Mutating a minibinder against a chorismate-pyruvate lyase family protein

The target is a chorismate-pyruvate lyase family protein from Catenovulum sediminis.

Target sequence: MTFPVGDSANWQPKIDAPEIVLDWLLDPASLTAKLKSMYCNFSVQVLGQCWLTDHNKITNSVFSCSEYLVREVLLICNQQAMVYAHTCIPKTSLTQENLFLTELGTQPLGEALFARPDMRRTNIELAIIPDTSRIYKFASQLSSEGNLQSKQLYGRRSIFELNQSPLSVAEIFLPTSPLYNR

Starting minibinder sequence: HLSEEEREAKIEAFMRRARAYVEANGPAPLEGDLLLGRLALYVDDNGLEDFEEIAAELRAWFREEYNQ

Backbone model:
């Protein structure tokens, strides 16, 4: 089932957000590793993986004139959805060395990326996710009772390179995430 | 602007896809909430109005099938 959430947001180099939020968004470490260190149970729920063309408006690809592979997942910690992650991989980035990206299954993408010595994060952008957005509408249904308090969410989008082959990863922190606690 | 027939067809199409998805993947702790998230987007994408009415039908179906 193709999942139509997407990564469409107002991605910017900087946003006005509390320091605790910015500390989470700008942390250069693997988010997967960080979550595993904080929670006893960590898993990945795959929402969908499919090929899309560059005209798909739900997925706001930073890569032009290409067919791209899109993977959407939830990062689940202690049975709660903590992060919605949207990965976009241009077809030209799926070299022989990178084909493992098509077969991750439930393996966390962060584990696979940060294990590569040739991996670099070349860009990071941030977004405020307002309660009128597509991503917020989806996320608001994943809540237990605590989700009703959030009026907006926060996200980051990184560009990674594996041996000069780029891909993007957008990560939207869901209301259960610790960055919304004071 | 949808006719009543068009609205009913779109609702049934969603319900059919939702049932097929759960039957293929089995119940998980978040499956009910995830289906509601998918419904919220589907309602917007198709110009449907009564999210809560459709959501109630979906919840009732999920509860009957998985007795939770």
């Amino acid at each position: 089932m193709t999942f139509p959430v997407g990564d469409s947001a107002n991605w910017q180099p900087k946003i006005d957000a509390p320091e605790i939020v910015l500390d989470w968004l700008l942390d250069p470490a693997s988010l997967t590793a960080k979550l595993k260190s904080m929670y006893c149970n960590f898993s990945v729920q795959v929402l969908g993986q499919c090929w899309l063309t560059d005209h798909n408006k739900i997925t706001n690809s930073v890569f032009s004139c290409s067919e791209y592979l899109v993977r959407e997942v939830l990062l689940i910690c202690n049975q709660q959805a903590m992060v919605y992650a949207h990965t976009c991989i241009p077809k030209t980035s799926l070299t022989q060395e990178n084909l493992f990206l098509t077969e991750l299954g439930t393996q966390p993408l962060g584990e696979a990326l940060f294990a590569r010595p040739d991996m670099r994060r070349t860009n990071i952008e941030l977004a405020i996710i307002p309660d009128t957005s597509r991503i917020y509408k989806f996320a608001s249904q994943l809540s237990s009772e605590g989700n009703l308090q959030s009026k907006q969410l926060y996200g980051r989008r990184s560009i990674f390179e594996l041996n000069q082959s780029p891909l993007s990863v957008a990560e939207i922190f869901l209301p259960t995430s610790p960055l919304y606690n004071r | 602007h949808l006719s009543e027939e068009e609205r009913e067809a779109k609702i049934e199409a969603f319900m059919r896809r939702a049932r097929a998805y759960v039957e293929a993947n089995g119940p998980a702790p978040l499956e009910g909430d995830l289906l509601l998230g998918r419904l919220a987007l589907y309602v917007d994408d198709n110009g449907l109005e009564d999210f809560e009415e459709i959501a109630a039908e979906l919840r009732a179906w999920f509860r009957e099938e998985y007795n939770q």

All structures and effects on binding described here come from computational prediction, with no measurement at the bench.

The first candidate is E31S/L34Y, in the binder's second helix. E31 grazes target Q45, while L34 nestles against target L47, F138 and L142. The pair is predicted to be very harmful. No reliable bound arrangement emerges. Tyrosine may be too large or polar for that greasy patch, though either mutation could be responsible.

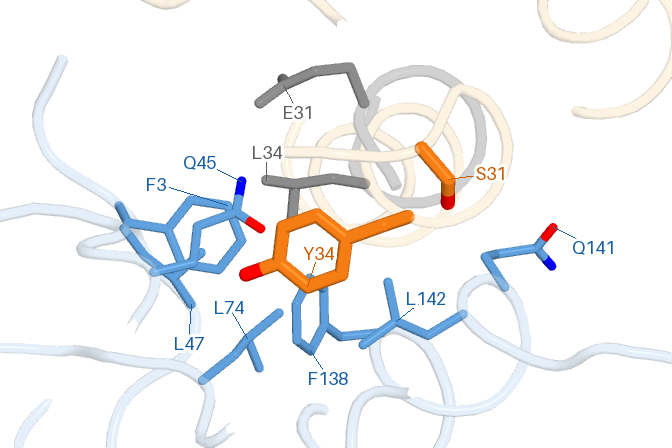
E31S/L34Y overlaid on the earlier pose near target Q45, L47, F138 and L142, with old side chains gray, new ones orange and target residues blue. Throughout, dashed lines are the polar contacts of just the one model drawn; the text counts only contacts that most of the models share.

L41R replaces a leucine farther along that helix, which touches target V5, R134 and F138. This candidate is far inferior to the starting design by the score. The binder cannot be placed with confidence, plausibly because a nonpolar contact gives way to a positive charge beside target R134 and K137.

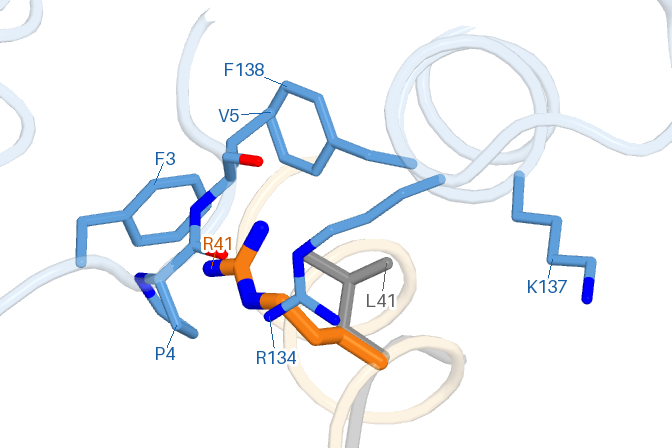
L41R overlaid on the earlier pose near target V5, R134, K137 and F138.

L34K changes only the leucine lying against target L47, F138 and L142. It is predicted to be very harmful. No convincing complex forms, and the likely reason is the cost of burying a charge among hydrophobic side chains.

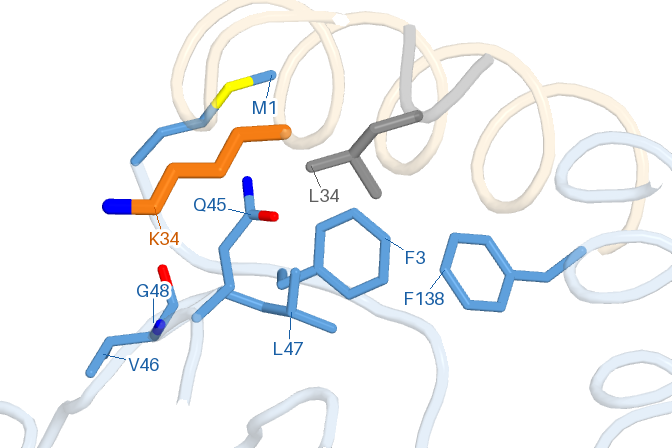
L34K overlaid on the earlier pose near target F3, L47 and F138.

In the first helix, Y21F removes the hydroxyl from a tyrosine that touches target M1. The mutation is predicted to be harmless but no improvement, so the starting design remains the running best. F21 has no consistent partner, while binder Y42 and W61 now meet target M1, perhaps making up the difference.

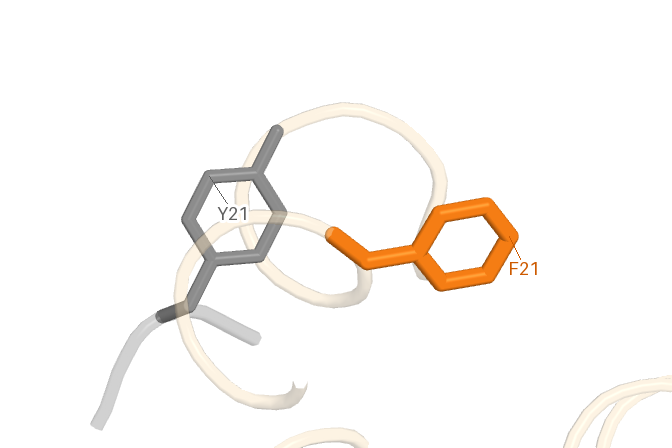
Y21F with the old binder overlaid on the new pose and no target residue near enough to draw.

L41A shortens the leucine resting on target V5, R134 and F138. By the score, the result is far inferior. The binder's placement becomes uncertain, as it did with arginine. Since alanine adds no charge, the two results suggest that leucine's nonpolar bulk itself matters.

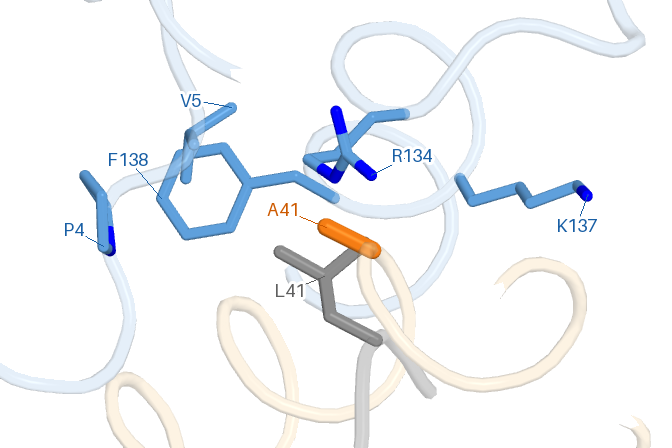
L41A beside target V5, R134, K137 and F138.

D33Q swaps a second-helix aspartate touching target L142 for a longer, neutral side chain. It is predicted to be harmless, about level with the running best, and is not kept. Q33 reaches target S143 as well as L142, but binder L34 loses its contact with target L142, so the effects may cancel.

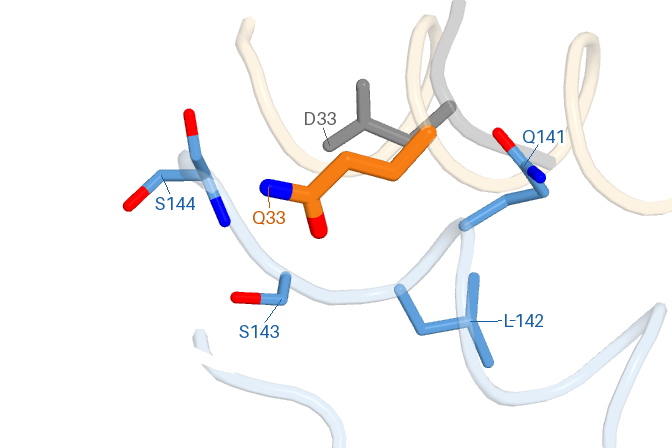
D33Q beside target Q141, L142 and S143.

R38T alters a second-helix arginine that leans on target F3 and hydrogen bonds to the backbone of target L47. The mutation is predicted to be helpful, and this candidate becomes the running best. T38 touches target F3 and F138. Binder Y21 now lies against target L47 and hydrogen bonds to target Q45 and the backbone of V46, while binder L34 and L36 lose their packing against target L142 and Q141, respectively. The shorter threonine probably makes room for the tyrosine to settle against the target's strand.

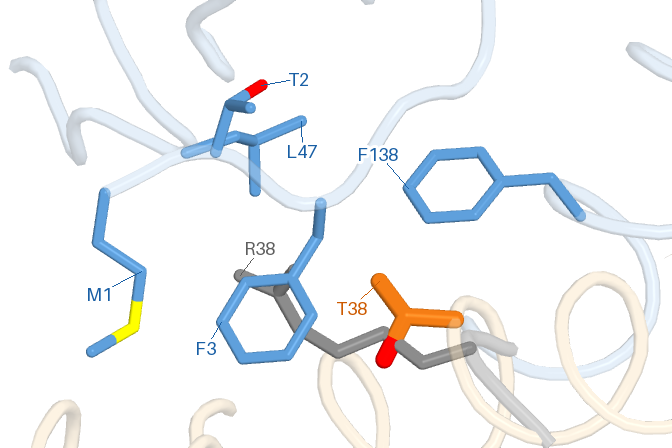
R38T beside target F3, L47 and F138.

With R38T carried forward, A18I/P29D changes a first-helix alanine that brushes target F3 and a loop proline with no regular target partner. The candidate is inferior by the score. I18 presses on target F3 and D29 just reaches target S43, neither of which explains the decline. Losing proline's rigidity is one possibility.

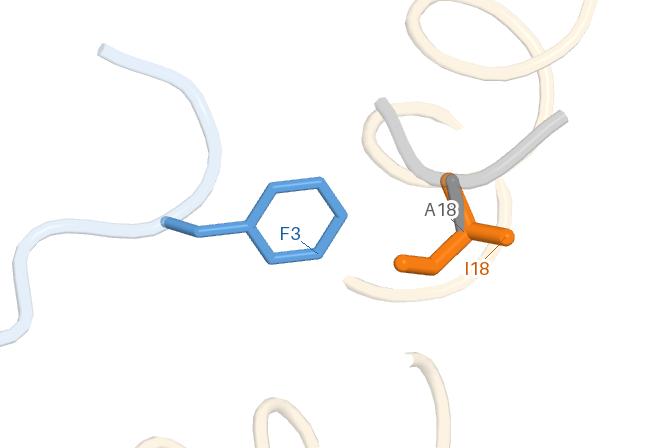
A18I beside target F3.

D33Q returns, now alongside T38, with the aspartate again touching target L142. This time it is predicted to be harmful. The binder shifts: Q33 contacts target Q141, L142 and S143, both it and binder R19 hydrogen bond to the S143 backbone, and binder L36 regains target Q141. Meanwhile binder Y21 loses its hold on target Q45, V46 and L47. That hold was absent from the starting design, which may be why the same mutation cost nothing there.

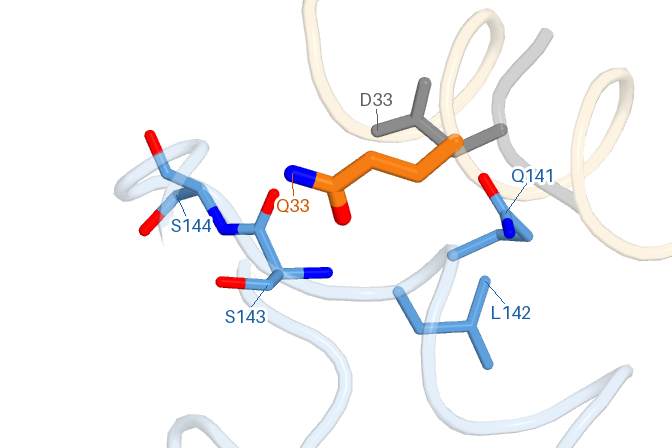
D33Q beside target Q141, L142, S143 and S144.

F14N/E31T replaces a first-helix phenylalanine resting on target F3 and the glutamate that skims target Q45. The score puts it far below the running best. No dependable pose is found. Losing an aromatic partner for target F3 is a reasonable explanation, but a role for binder E31 cannot be excluded.

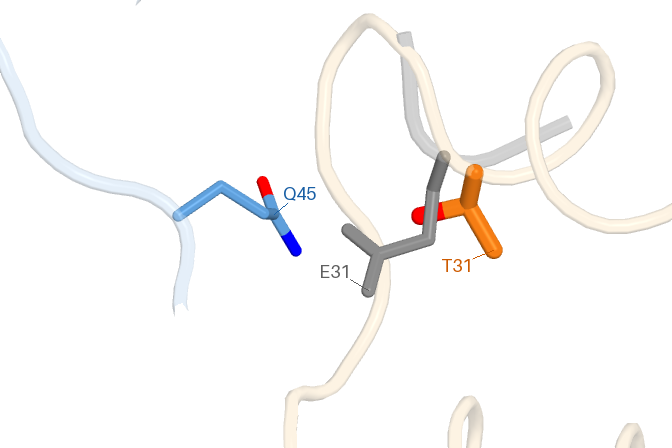
E31T beside target Q45.

G37A/E65R changes a second-helix glycine in faint contact with target F138 and Q141, and a third-helix glutamate with no lasting target contact. The pair is superior by the score and joins R38T in the running best. A37 fits against target F138, Q141 and L142, binder A40 trades target K137 for Q141, and R65 finds no steady partner. Alanine's methyl group may fill a gap and stabilize the helix, although neither mutation is tested alone.

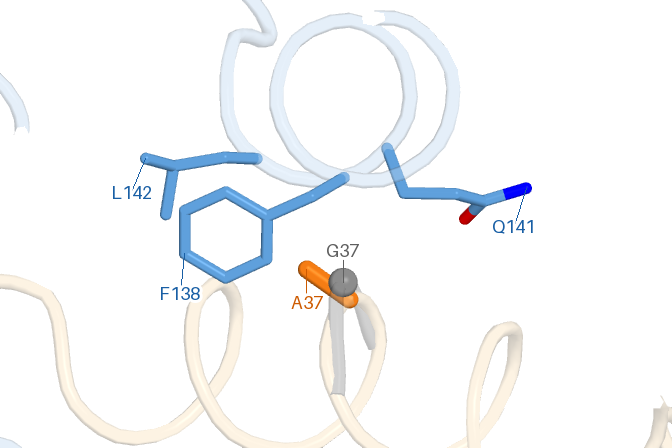
G37A beside target F138, Q141 and L142.

L30F enlarges a loop leucine that sits on target I76, Q80 and A81. It is predicted to be harmful. The ring keeps target I76 but exchanges Q80 and A81 for Q45, and binder A40 loses target Q141. A branched side chain seems to suit this spot better than a flat ring.

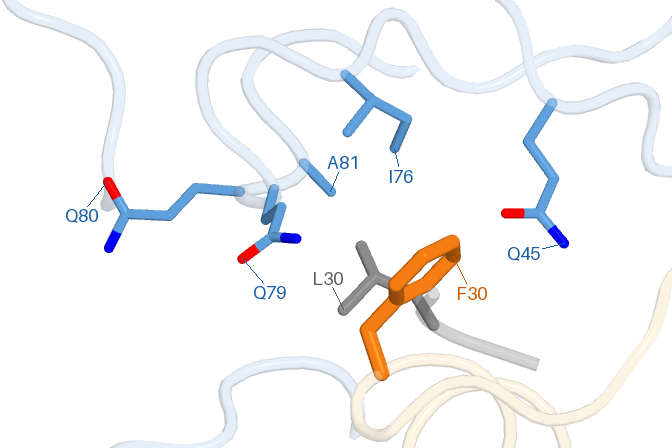
L30F beside target Q45, I76, Q80 and A81.

F14M/F51H replaces two phenylalanines: F14 against target F3, and F51, in the third helix, lightly touching target Q141. The pair is predicted to be very harmful. The complex is too uncertain to read contacts from. The rings may support the interface or the binder's own fold, and their contributions cannot be separated.

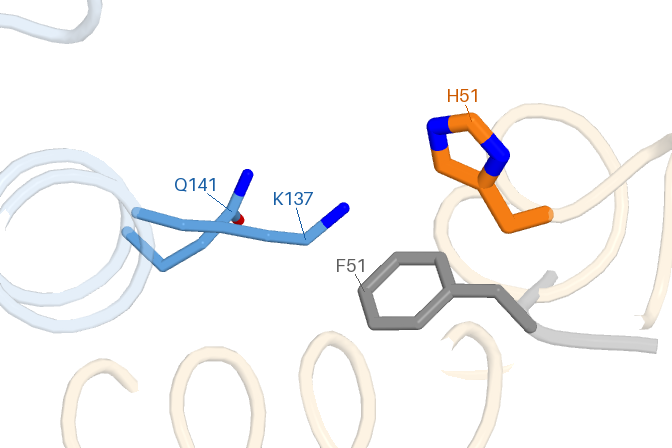
F51H beside target K137 and Q141.

A18V/L34F adds bulk at the alanine bordering target F3 and the leucine on target L47 and F138. This candidate is inferior to the running best by the score. V18 meets target F3, F34 keeps the leucine's partners, and the backbone of binder P29 hydrogen bonds to target Q45. However, binder L30 leaves target I76 and A81, and binder L35 leaves target F3, suggesting that the extra bulk displaces neighbors.

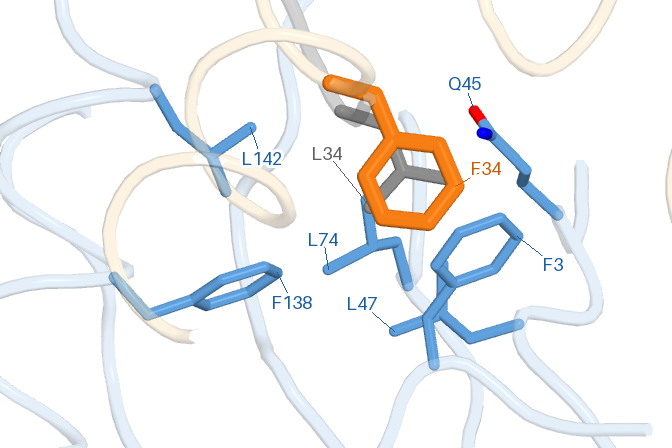
L34F beside target F3, L47, F138 and L142.

D33Q/L35F changes the aspartate on target L142 and a second-helix leucine on target F3. It is predicted to be very harmful. No trustworthy binding pose remains. D33Q alone was already unfavorable alongside T38, and a larger residue at position 35 may add crowding.

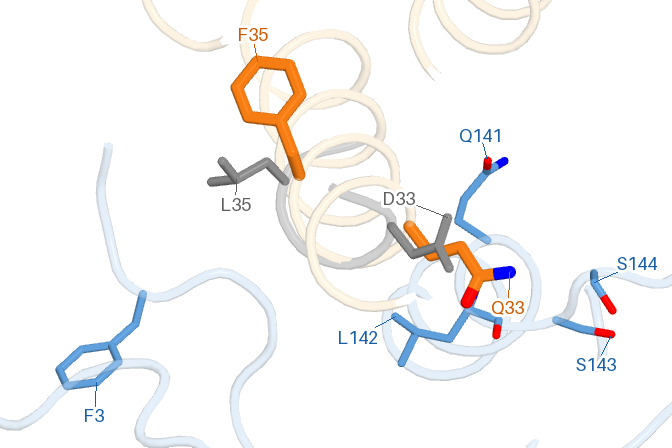
D33Q/L35F beside target F3, Q141, L142 and S143.

L36Y replaces a second-helix leucine that only grazes target Q141. By the score, it is inferior. The tyrosine makes the same glancing contact, so the interface offers no clear explanation.

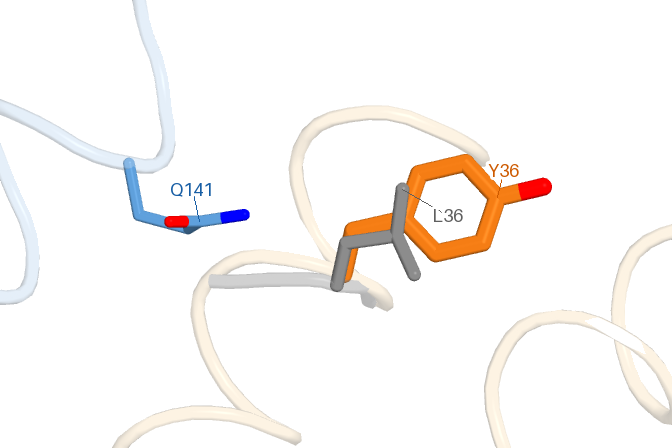
L36Y beside target Q141.

R17I changes a first-helix arginine that lies along target F3 and hydrogen bonds to the backbone of target T2. The mutation is predicted to be very harmful. I17 touches target M1 instead, binder F14 and L35 both lose target F3, and binder Y21 loses its hydrogen bond to target Q45. The arginine probably holds the target's N-terminal segment where other binder residues can reach it.

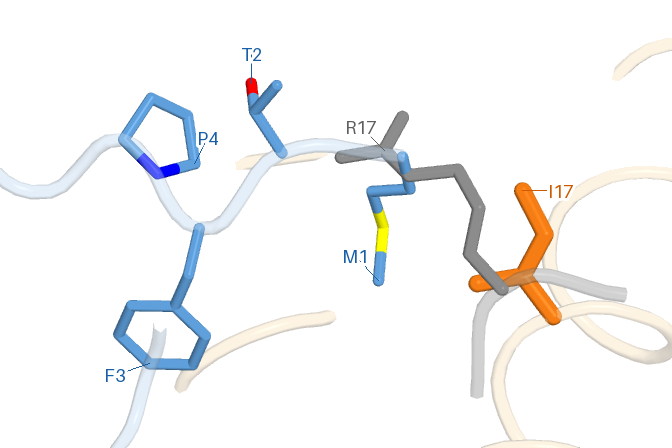
R17I beside target M1, T2, F3 and P4.

The best design overall carries G37A/R38T/E65R. It is far superior to the start by the score, and its interface is predicted with confidence.

Final sequence: HLSEEEREAKIEAFMRRARAYVEANGPAPLEGDLLLATLALYVDDNGLEDFEEIAAELRAWFRERYNQ

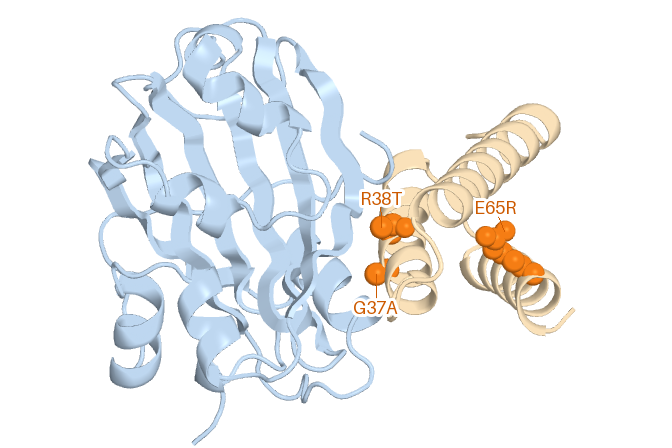
The whole final complex, with the target pale blue, the binder pale orange and the side chains changed by G37A/R38T/E65R as orange spheres.

The predictions favor a binder built around well-fitted leucines: L34 against target L47 and F138, L41 against target V5, R134, K137 and F138, and L30 against target I76, Q80 and A81. They also favor compact residues in the middle of the second helix, with threonine at 38 and, on less direct evidence, alanine at 37. Binder F14, R17, Y21, L35 and T38 gather around target F3, with R17 hydrogen bonding to the backbone of target T2, and Y21 to target Q45 and the V46 backbone. Acidic binder residues D44 and D45 form modelled salt bridges with target K137 and R134, respectively, though no mutation tests them.

The predictions disfavor positive charge at binder positions 34 and 41, shrinking L41, replacing R17 with a shorter nonpolar residue, and glutamine at 33 once Y21 engages the target's strand. Every candidate that turns a leucine at 30, 34, 35 or 36 into an aromatic residue also fares worse, although only those at 30 and 36 isolate the change.